# Designing a nanobody against an Ogr/Delta-type zinc finger protein

The target is a bacterial zinc finger Ogr/Delta-type domain-containing protein.

Target sequence: MKRINIKCPYCGSRAYLRPASVVYGDHTDDAGAKLYVCARYPACDAYVAAHKDTLLPMGTLADRNLRRKRMEAHSALNQLIGSGIMTRKQAYRWLQIQLGLPESEAHIAKFSELRCQKVIELCRALSRAQTRAA

Starting nanobody, numbered sequentially: QVQLVESGGGLVQPGGSLRLSCAASRSLSRFFETGWYRQAPGKERESVASHRSDGTTNYADSVKGRFTISRDNAKNTVYLQMNSLKPEDTAVYYCTTIDLITESTSWGQGTQVTVSS

Backbone model:
Amino acid sequence: MKRINIKCPYCGSRAYLRPASVVYGDHTDDAGAKLYVCARYPACDAYVAAHKDTLLPMGTLADRNLRRKRMEAHSALNQLIGSGIMTRKQAYRWLQIQLGLPESEAHIAKFSELRCQKVIELCRALSRAQTRAA
Amino acid sequence: QVQLVESGGGLVQPGGSLRLSCAASRSLSRFFETGWYRQAPGKERESVASHRSDGTTNYADSVKGRFTISRDNAKNTVYLQMNSLKPEDTAVYYCTTIDLITESTSWGQGTQVTVSS
């Protein structure tokens, strides 16, 4: 079994693969869910989810502010998909094109705050264009 | 995979009330966001209400003060209480979630709400 050496981008400490309950408590119903958590958690509150089957990180460790931005980006994209402008597949292809990213990098869990803000702005601009045309 | 099943729709007169339910196949603590969208005939689907894991709620301007999103963690169920219903609230209502861990989005199949005299 290969160990993954990940450093927290905020404090430089190692991040360790831990049960999700370390962050979310014993109330989760997914005992198999794992996160890469900064060794200084909770003082440094950075973490990122692991893929269930490979246990590789889904993206980069994120603190509370970056996690909020990623969540906002997901919500904005969800509104485009929900409005019927695009299917889910079309929306992710659209992001690749708009951000100039390869498919492997067009995953919000890998995005910076700046890139998440760009996603939010792109989604809002498209929604305004659709509202005006209607 | 998260399964979402909406219920509670129906036919109601203007000024009436309905409570929609969305039963999730996972604990609600798993979700970063739960929300409701609606789609009226011939119109684009729009966000109605959302609740995020940090406690933040958001509502469309057209429903503020009339609709309330809430949760029952023991039943893994999200609710939309709809009061003072108007004909323009007529739509299929969809429950959505964003998984806190995988960040994947799930949608229910929808429940019809019809407000007509």
């Amino acid at each position: 079994m290969k160990r993954i050496n990940i450093k927290c981008p905020y404090c430089g400490s190692r991040a360790y693969l831990r049960p999700a309950s370390v962050v979310y408590g014993d109330h989760t119903d997914d005992a198999g869910a794992k996160l890469y958590v900064c060794a200084r958690y909770p003082a440094c509150d950075a973490y990122v989810a692991a893929h269930k089957d490979t246990l590789l990180p889904m993206g980069t460790l994120a603190d509370r502010n970056l996690r909020r931005k990623r969540m906002e980006a997901h919500s904005a994209l969800n509104q485009l998909i929900g409005s019927g402008i695009m299917t889910r597949k079309q929306a992710y292809r659209w992001l690749q094109i708009q951000l100039g990213l390869p498919e492997s990098e067009a995953h919000i869990a890998k995005f910076s705050e700046l890139r998440c803000q760009k996603v939010i702005e792109l989604c809002r601009a498209l929604s305004r264009a659709q509202t005006r045309a209607a | 995979q998260v399964q979402l099943v909406e219920s509670g729709g129906g036919l109601v007169q203007p000024g009436g009330s309905l409570r929609l339910s969305c039963a999730a196949s996972r604990s609600l603590s798993r979700f970063f966001e739960t929300g409701w969208y609606r789609q009226a005939p011939g119109k684009e689907r729009e966000s109605v209400a959302s609740h995020r894991s940090d406690g933040t709620t958001n509502y469309a301007d057209s429903v503020k003060g009339r609709f309330t999103i809430s949760r029952d963690n023991a039943k893994n169920t999200v609710y939309l209480q709809m009061n003072s219903l108007k004909p323009e609230d007529t739509a299929v209502y969809y429950c959505t979630t964003i998984d806190l861990i995988t960040e994947s989005t799930s949608w229910g199949q929808g429940t019809q709400v019809t407000v007509s005299s």

All structures and binding outcomes here are computer predictions, not measurements.

## 1. Positions 29 and 101

Problem: True or false: tyrosine in place of the binder's Ser29 (CDR1), with leucine in place of Ile101 (CDR3), strengthens binding.

Solution: True, predicted binding improves. Ser29 only grazes the target's His27 and Thr28, whereas the tyrosine ring rests against His27. Leu101 keeps isoleucine's contact with target Tyr24 and also reaches Ala20. Fuller coverage of these helical residues probably helps, though neither mutation can take sole credit. This design becomes the reference.

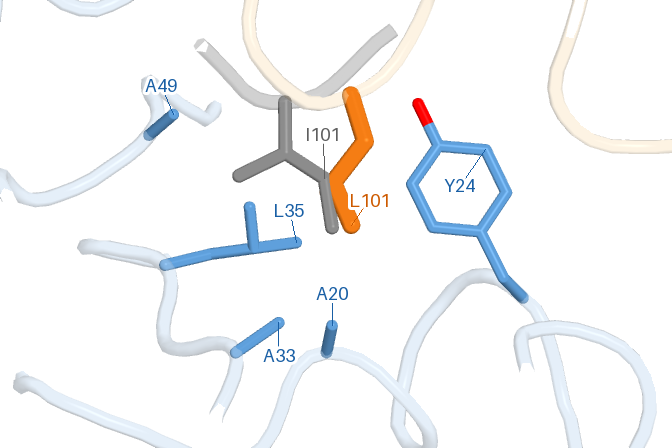
Leucine in place of Ile101 near Ala20 and Tyr24, with the old side chain gray, the new one orange and target residues blue. These views use one predicted model apiece and draw its polar contacts as dashes; only those that persist from model to model count as bonds in the text.

## 2. Positions 52 and 105

Problem: Is valine in place of Arg52 (CDR2), with glutamate in place of Thr105 (CDR3), an upgrade or a downgrade?

Solution: A large predicted downgrade. In the reference, Arg52 hydrogen-bonds to target Ser75 and Thr105 lies against Asn78. Valine cannot make that bond, but the variant has no reliable pose to show which mutation is responsible.

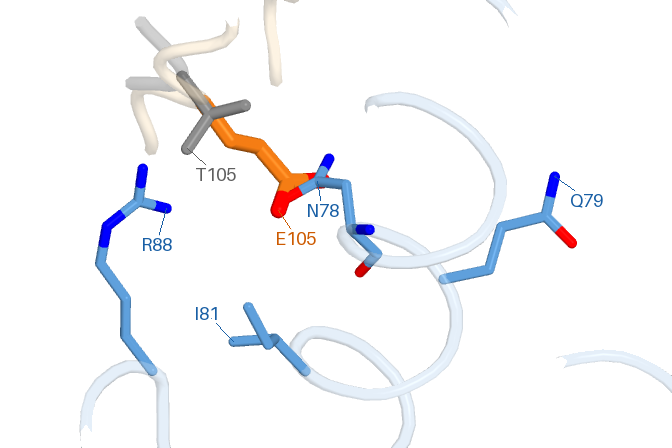
Glutamate in place of Thr105, overlaid on the earlier pose near target Asn78 and Arg88.

## 3. Position 32

Problem: How does leucine in place of Phe32 (CDR1) affect recognition of the target?

Solution: Predicted recognition suffers badly, and no convincing complex emerges. Phe32 sits against target Met71. Aromatic rings pair well with methionine, and the smaller leucine may be unable to supply the same broad surface.

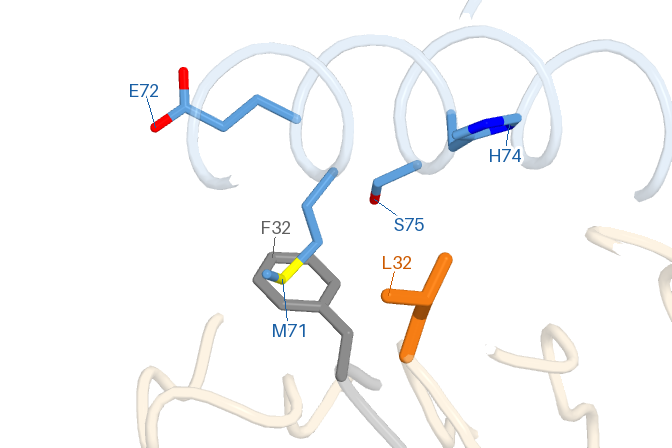
Leucine in place of Phe32, with target Met71, Glu72, His74 and Ser75.

## 4. Positions 98 and 99

Problem: Is complex formation favoured or disfavoured by proline in place of Ile98 and serine in place of Asp99, both in CDR3?

Solution: Strongly disfavoured in the model, which finds no dependable pose. Ile98 covers the target's His74 and Ser75, while Asp99 just brushes Met71. Proline could distort the loop and sacrifice that packing, although the serine may also contribute.

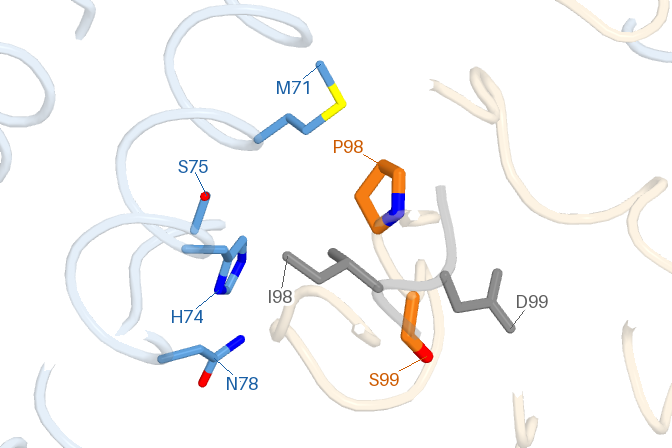
Proline and serine in place of Ile98 and Asp99, with target Met71, His74, Ser75 and Asn78.

## 5. Position 100

Problem: Would arginine in place of Leu100 (CDR3) be preferred over the reference?

Solution: Yes, it is predicted to bind better. Leucine touches target Met71, while arginine touches both Met71 and Tyr24. Framework Trp107 also gains contact with target Asn78. The site may suit a side chain that can pack while offering a polar tip to water. Arg100 joins the reference.

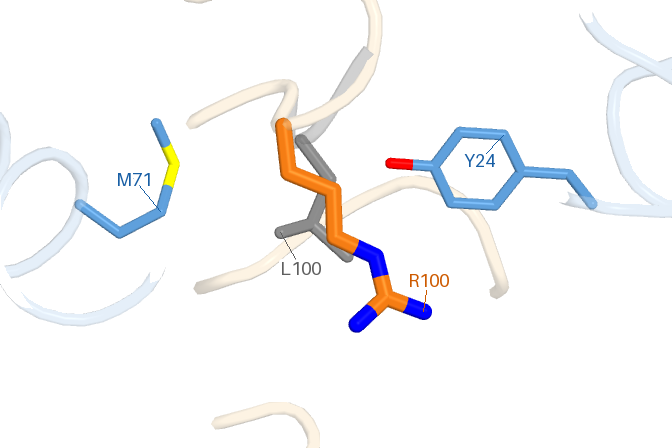
Arginine in place of Leu100, with target Tyr24 and Met71.

## 6. Positions 26 and 27

Problem: What is the effect of lysine in place of Arg26 and arginine in place of Ser27, both in CDR1?

Solution: Negative, and heavily so in the prediction. Arg26 forms a salt bridge with target Asp30, and Ser27 hydrogen-bonds to the target's His27 and Asp29. Lysine keeps the charge but offers fewer hydrogen bonds, and arginine may crowd the serine's site. Without a credible pose, both ideas remain tentative.

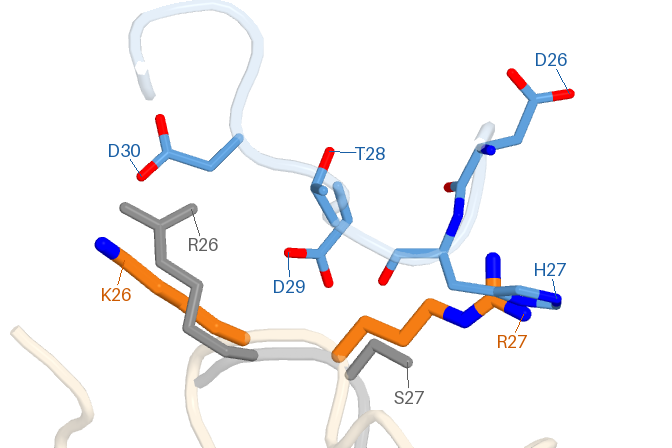
Lysine and arginine in place of Arg26 and Ser27, overlaid on the earlier pose beside target Asp26 through Asp30.

## 7. Position 33

Problem: True or false: serine in place of Glu33 (CDR1) strengthens binding.

Solution: False; predicted binding gets much weaker, with no trustworthy pose. Glu33 hydrogen-bonds to target Ser75. Serine is also polar, but it is uncharged and probably too short to span the gap.

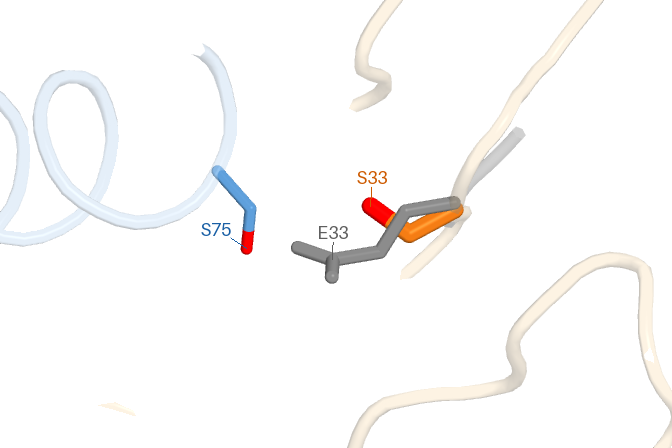
Serine in place of Glu33, overlaid on the earlier pose near target Ser75.

## 8. Positions 98 and 100

Problem: Is leucine in place of Ile98, with glutamine in place of Arg100, an upgrade or a downgrade?

Solution: A predicted upgrade. Leu98 keeps the target's His74 and Ser75 and adds Met71, perhaps because branching farther from the backbone fits this helix better. Gln100 holds Met71 but releases Tyr24.

Elsewhere, binder Ser27 sits more closely against His27, and Arg26 no longer approaches the target's like-charged Lys52. The binder does lose a salt bridge from Arg52 to Glu72 and a hydrogen bond from Thr96 to Asn78. Both mutations enter the reference.

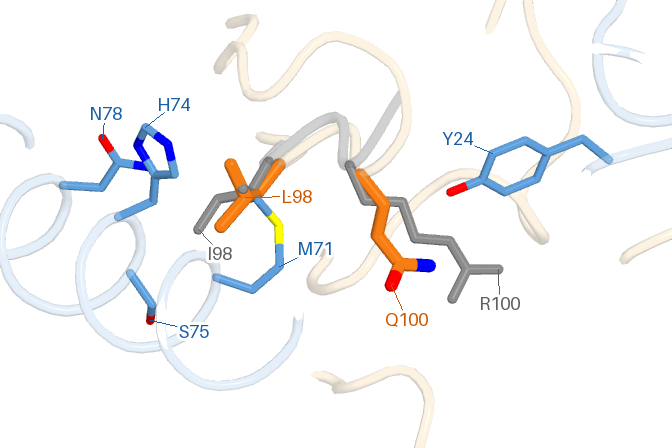
Leucine and glutamine in place of Ile98 and Arg100, with target Tyr24, Met71, His74 and Ser75.

## 9. Position 105

Problem: How does histidine in place of Thr105 affect recognition?

Solution: Predicted recognition looks essentially the same. Threonine both touches and hydrogen-bonds to target Asn78, while histidine only touches it. That bond appears dispensable. The reference keeps Thr105.

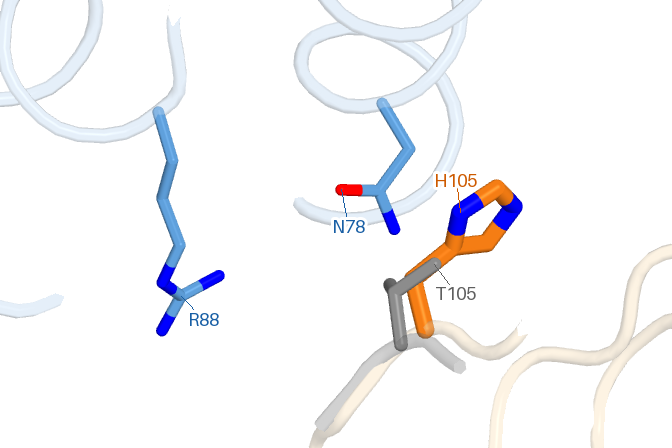
Histidine in place of Thr105, with target Asn78 and Arg88.

## 10. Positions 101 and 103

Problem: Is complex formation favoured or disfavoured by glutamate in place of Leu101 and lysine in place of Glu103, both in CDR3?

Solution: Strongly disfavoured, according to the model. Glu101 retains target Tyr24 but loses Ala20 and brings a negative charge near Asp30. Lys103 still lies against the target's Met71 and His74, but gives up glutamate's hydrogen bond to His74 and its contact with Ala109. CDR1 loses contacts too. Repulsion and the missing bond could both contribute.

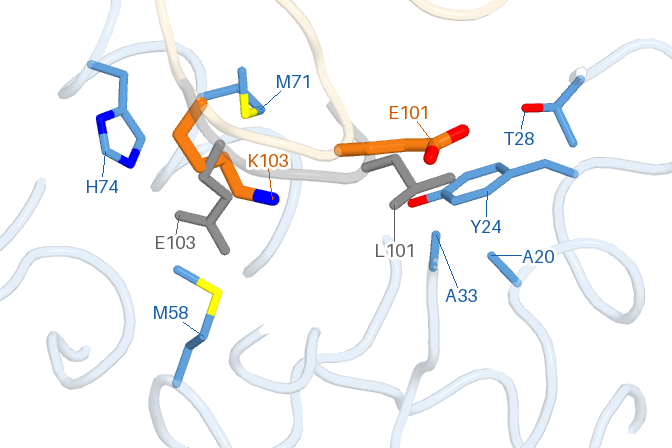
Glutamate and lysine in place of Leu101 and Glu103, with target Ala20, Tyr24, Met71 and His74.

## 11. Position 100

Problem: Would asparagine in place of Gln100 be preferred over the reference?

Solution: No; neither is predicted to bind better. The shorter amide trades target Met71 for Tyr24, and binder Thr105 stops packing against Asn78. Either partner seems acceptable for a polar residue here. Gln100 stays.

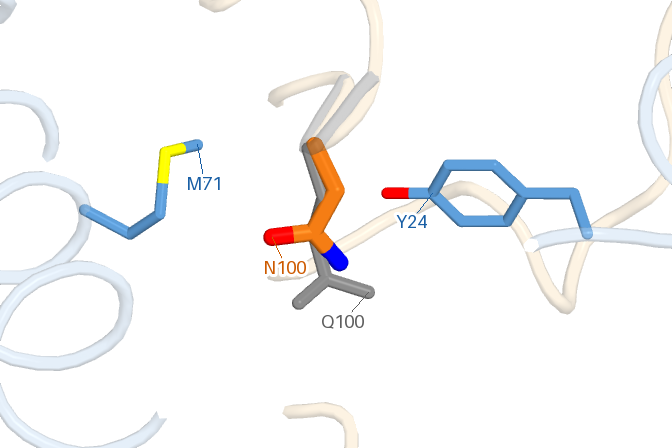
Asparagine in place of Gln100, with target Tyr24 and Met71.

## 12. Positions 27 and 103

Problem: What is the effect of tyrosine in place of Ser27 and methionine in place of Glu103?

Solution: Negative, as modelled. Tyr27 lies against the target's His27 and Thr28 but loses the hydrogen bonds to His27 and Asp29, and binder Arg30 loses contacts nearby. Met103 preserves glutamate's packing without its bond to target His74. At one or both sites, packing seems a poor substitute for hydrogen bonding.

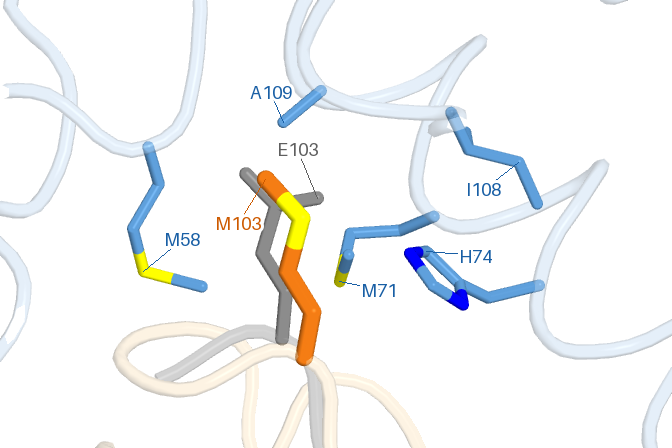
Methionine in place of Glu103, with target Met71, His74 and Ala109.

## 13. Positions 32 and 101

Problem: True or false: isoleucine in place of Phe32, with lysine in place of Leu101, strengthens binding.

Solution: False; predicted binding is far weaker, and the pose is uncertain. The design removes the ring from target Met71 and puts a charge where leucine meets Ala20 and Tyr24. Each change echoes an earlier setback, but their effects cannot be separated.

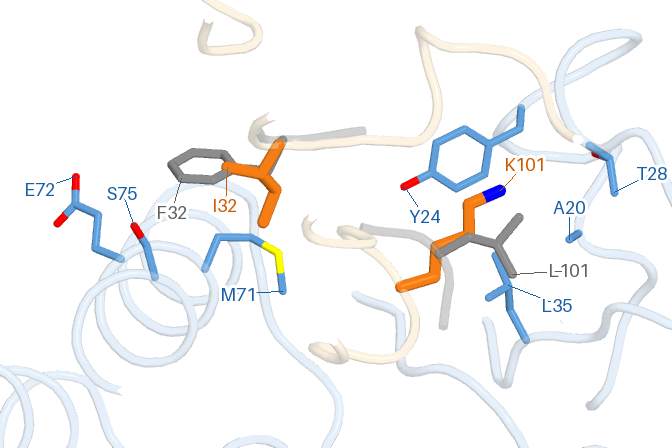
Isoleucine and lysine in place of Phe32 and Leu101, overlaid on the earlier pose near target Ala20, Tyr24 and Met71.

## 14. Position 100

Problem: Is arginine in place of Gln100 an upgrade or a downgrade?

Solution: Neither; the model sees a sideways move. Both side chains rest on target Met71, and the reference keeps glutamine. Because this reverses half of design 8 at no apparent cost, Leu98 is the likely source of that design's gain.

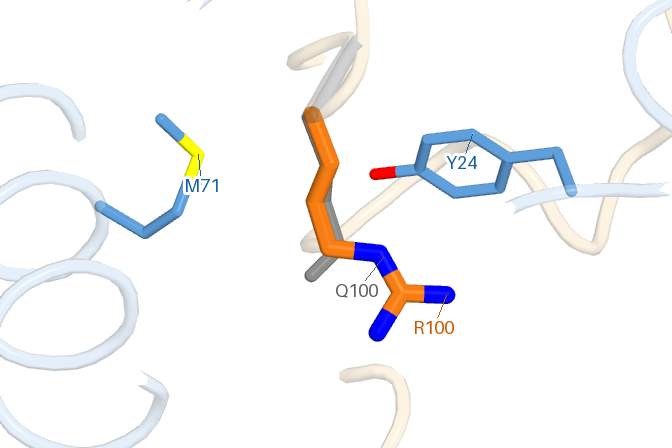
Arginine in place of Gln100, with target Tyr24 and Met71.

## 15. Position 103

Problem: How does leucine in place of Glu103 affect recognition?

Solution: Predicted recognition suffers. Leucine keeps target Met71 and picks up Met58, but loses His74 and Ala109. Binder Arg30 also leaves His27. Like lysine and methionine here, leucine lacks the hydrogen bond to His74, and this single mutation is the best evidence that the bond matters.

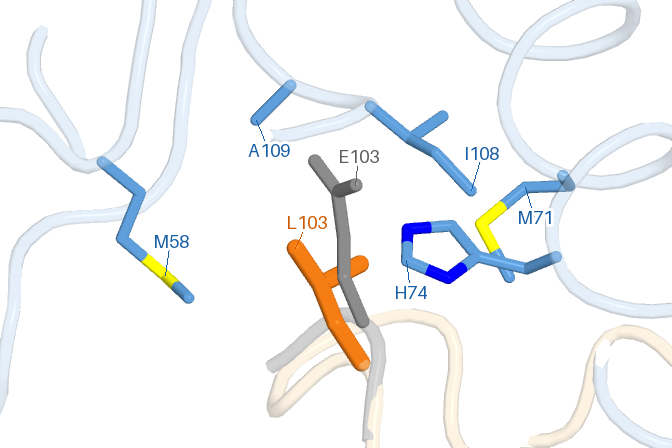
Leucine in place of Glu103, with target Met58, Met71, His74 and Ala109.

## 16. Positions 27 and 105

Problem: Is complex formation favoured or disfavoured by arginine in place of Ser27 and asparagine in place of Thr105?

Solution: Heavily disfavoured in the prediction, with no well-defined pose. Ser27 normally bonds to the target's His27 and Asp29, and Thr105 to Asn78. Position 105 tolerates histidine, and Arg27 also appears in design 6, so suspicion falls on the bulky arginine, though it is not tested alone.

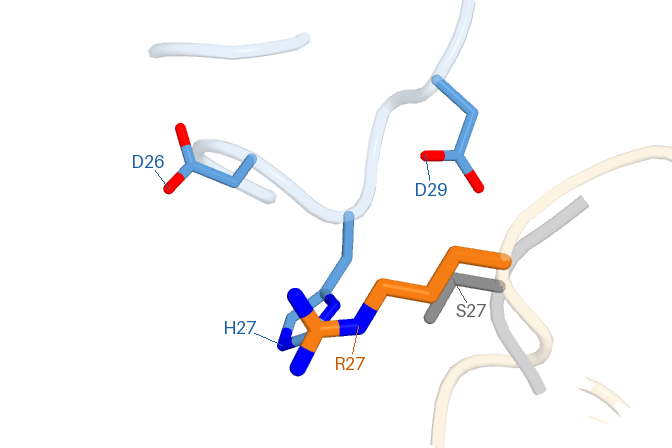
Arginine in place of Ser27, overlaid on the earlier pose near target Asp26, His27 and Asp29.

## 17. Position 105

Problem: Would aspartate in place of Thr105 be preferred over the reference?

Solution: No; predicted binding is about equal. Aspartate stays against target Asn78 and swaps the hydrogen bond there for a salt bridge with Arg88. The new pairing may only repay the lost bond and the cost of shedding water. Thr105 stays.

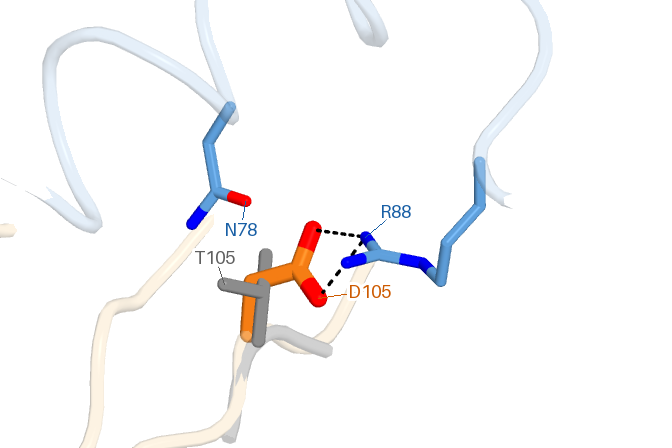
Aspartate in place of Thr105, with target Asn78 and Arg88.

## What the target wants

The best overall is design 8, carrying Tyr29, Leu98, Gln100 and Leu101. It is predicted to bind far better than the starting nanobody, with a confidently modelled interface.

Final sequence: QVQLVESGGGLVQPGGSLRLSCAASRSLYRFFETGWYRQAPGKERESVASHRSDGTTNYADSVKGRFTISRDNAKNTVYLQMNSLKPEDTAVYYCTTLDQLTESTSWGQGTQVTVSS

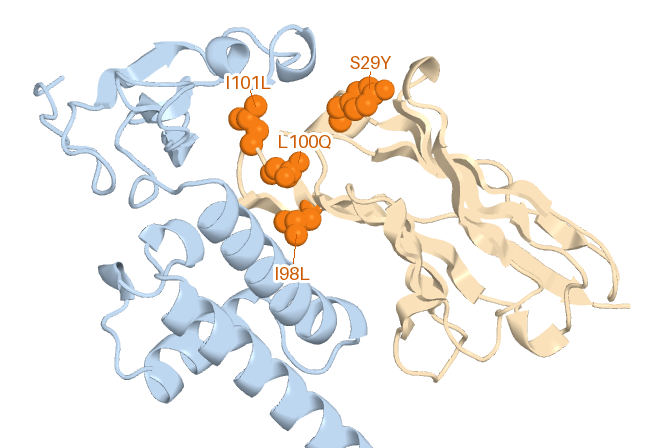
The final complex, with the target pale blue, the binder pale orange and side chains that differ from the start as orange spheres.

Along the target's helical stretch from Met71 to Ser75, the predictions favour close packing flanked by hydrogen bonds. The binder supplies an aromatic ring at 32, leucine at 98, and glutamates at 33 and 103 that reach Ser75 and His74. Arg52 also bonds to Ser75, though it is never changed alone.

Around the target's Ala20 through Asp30, the predictions favour hydrophobic Leu101, aromatic Tyr29, a small hydrogen-bonding Ser27 and Arg26 paired with Asp30. All of that evidence comes from paired mutations.

Binder positions 100 and 105 are more forgiving. Arginine, glutamine and asparagine perform alike at 100, as do threonine, histidine and aspartate at 105.

The clearest things to avoid are removing the ring at 32, shortening Glu33 and making 103 hydrophobic. With less certainty, the predictions also discourage bulk at 27, proline at 98 and charge at 101.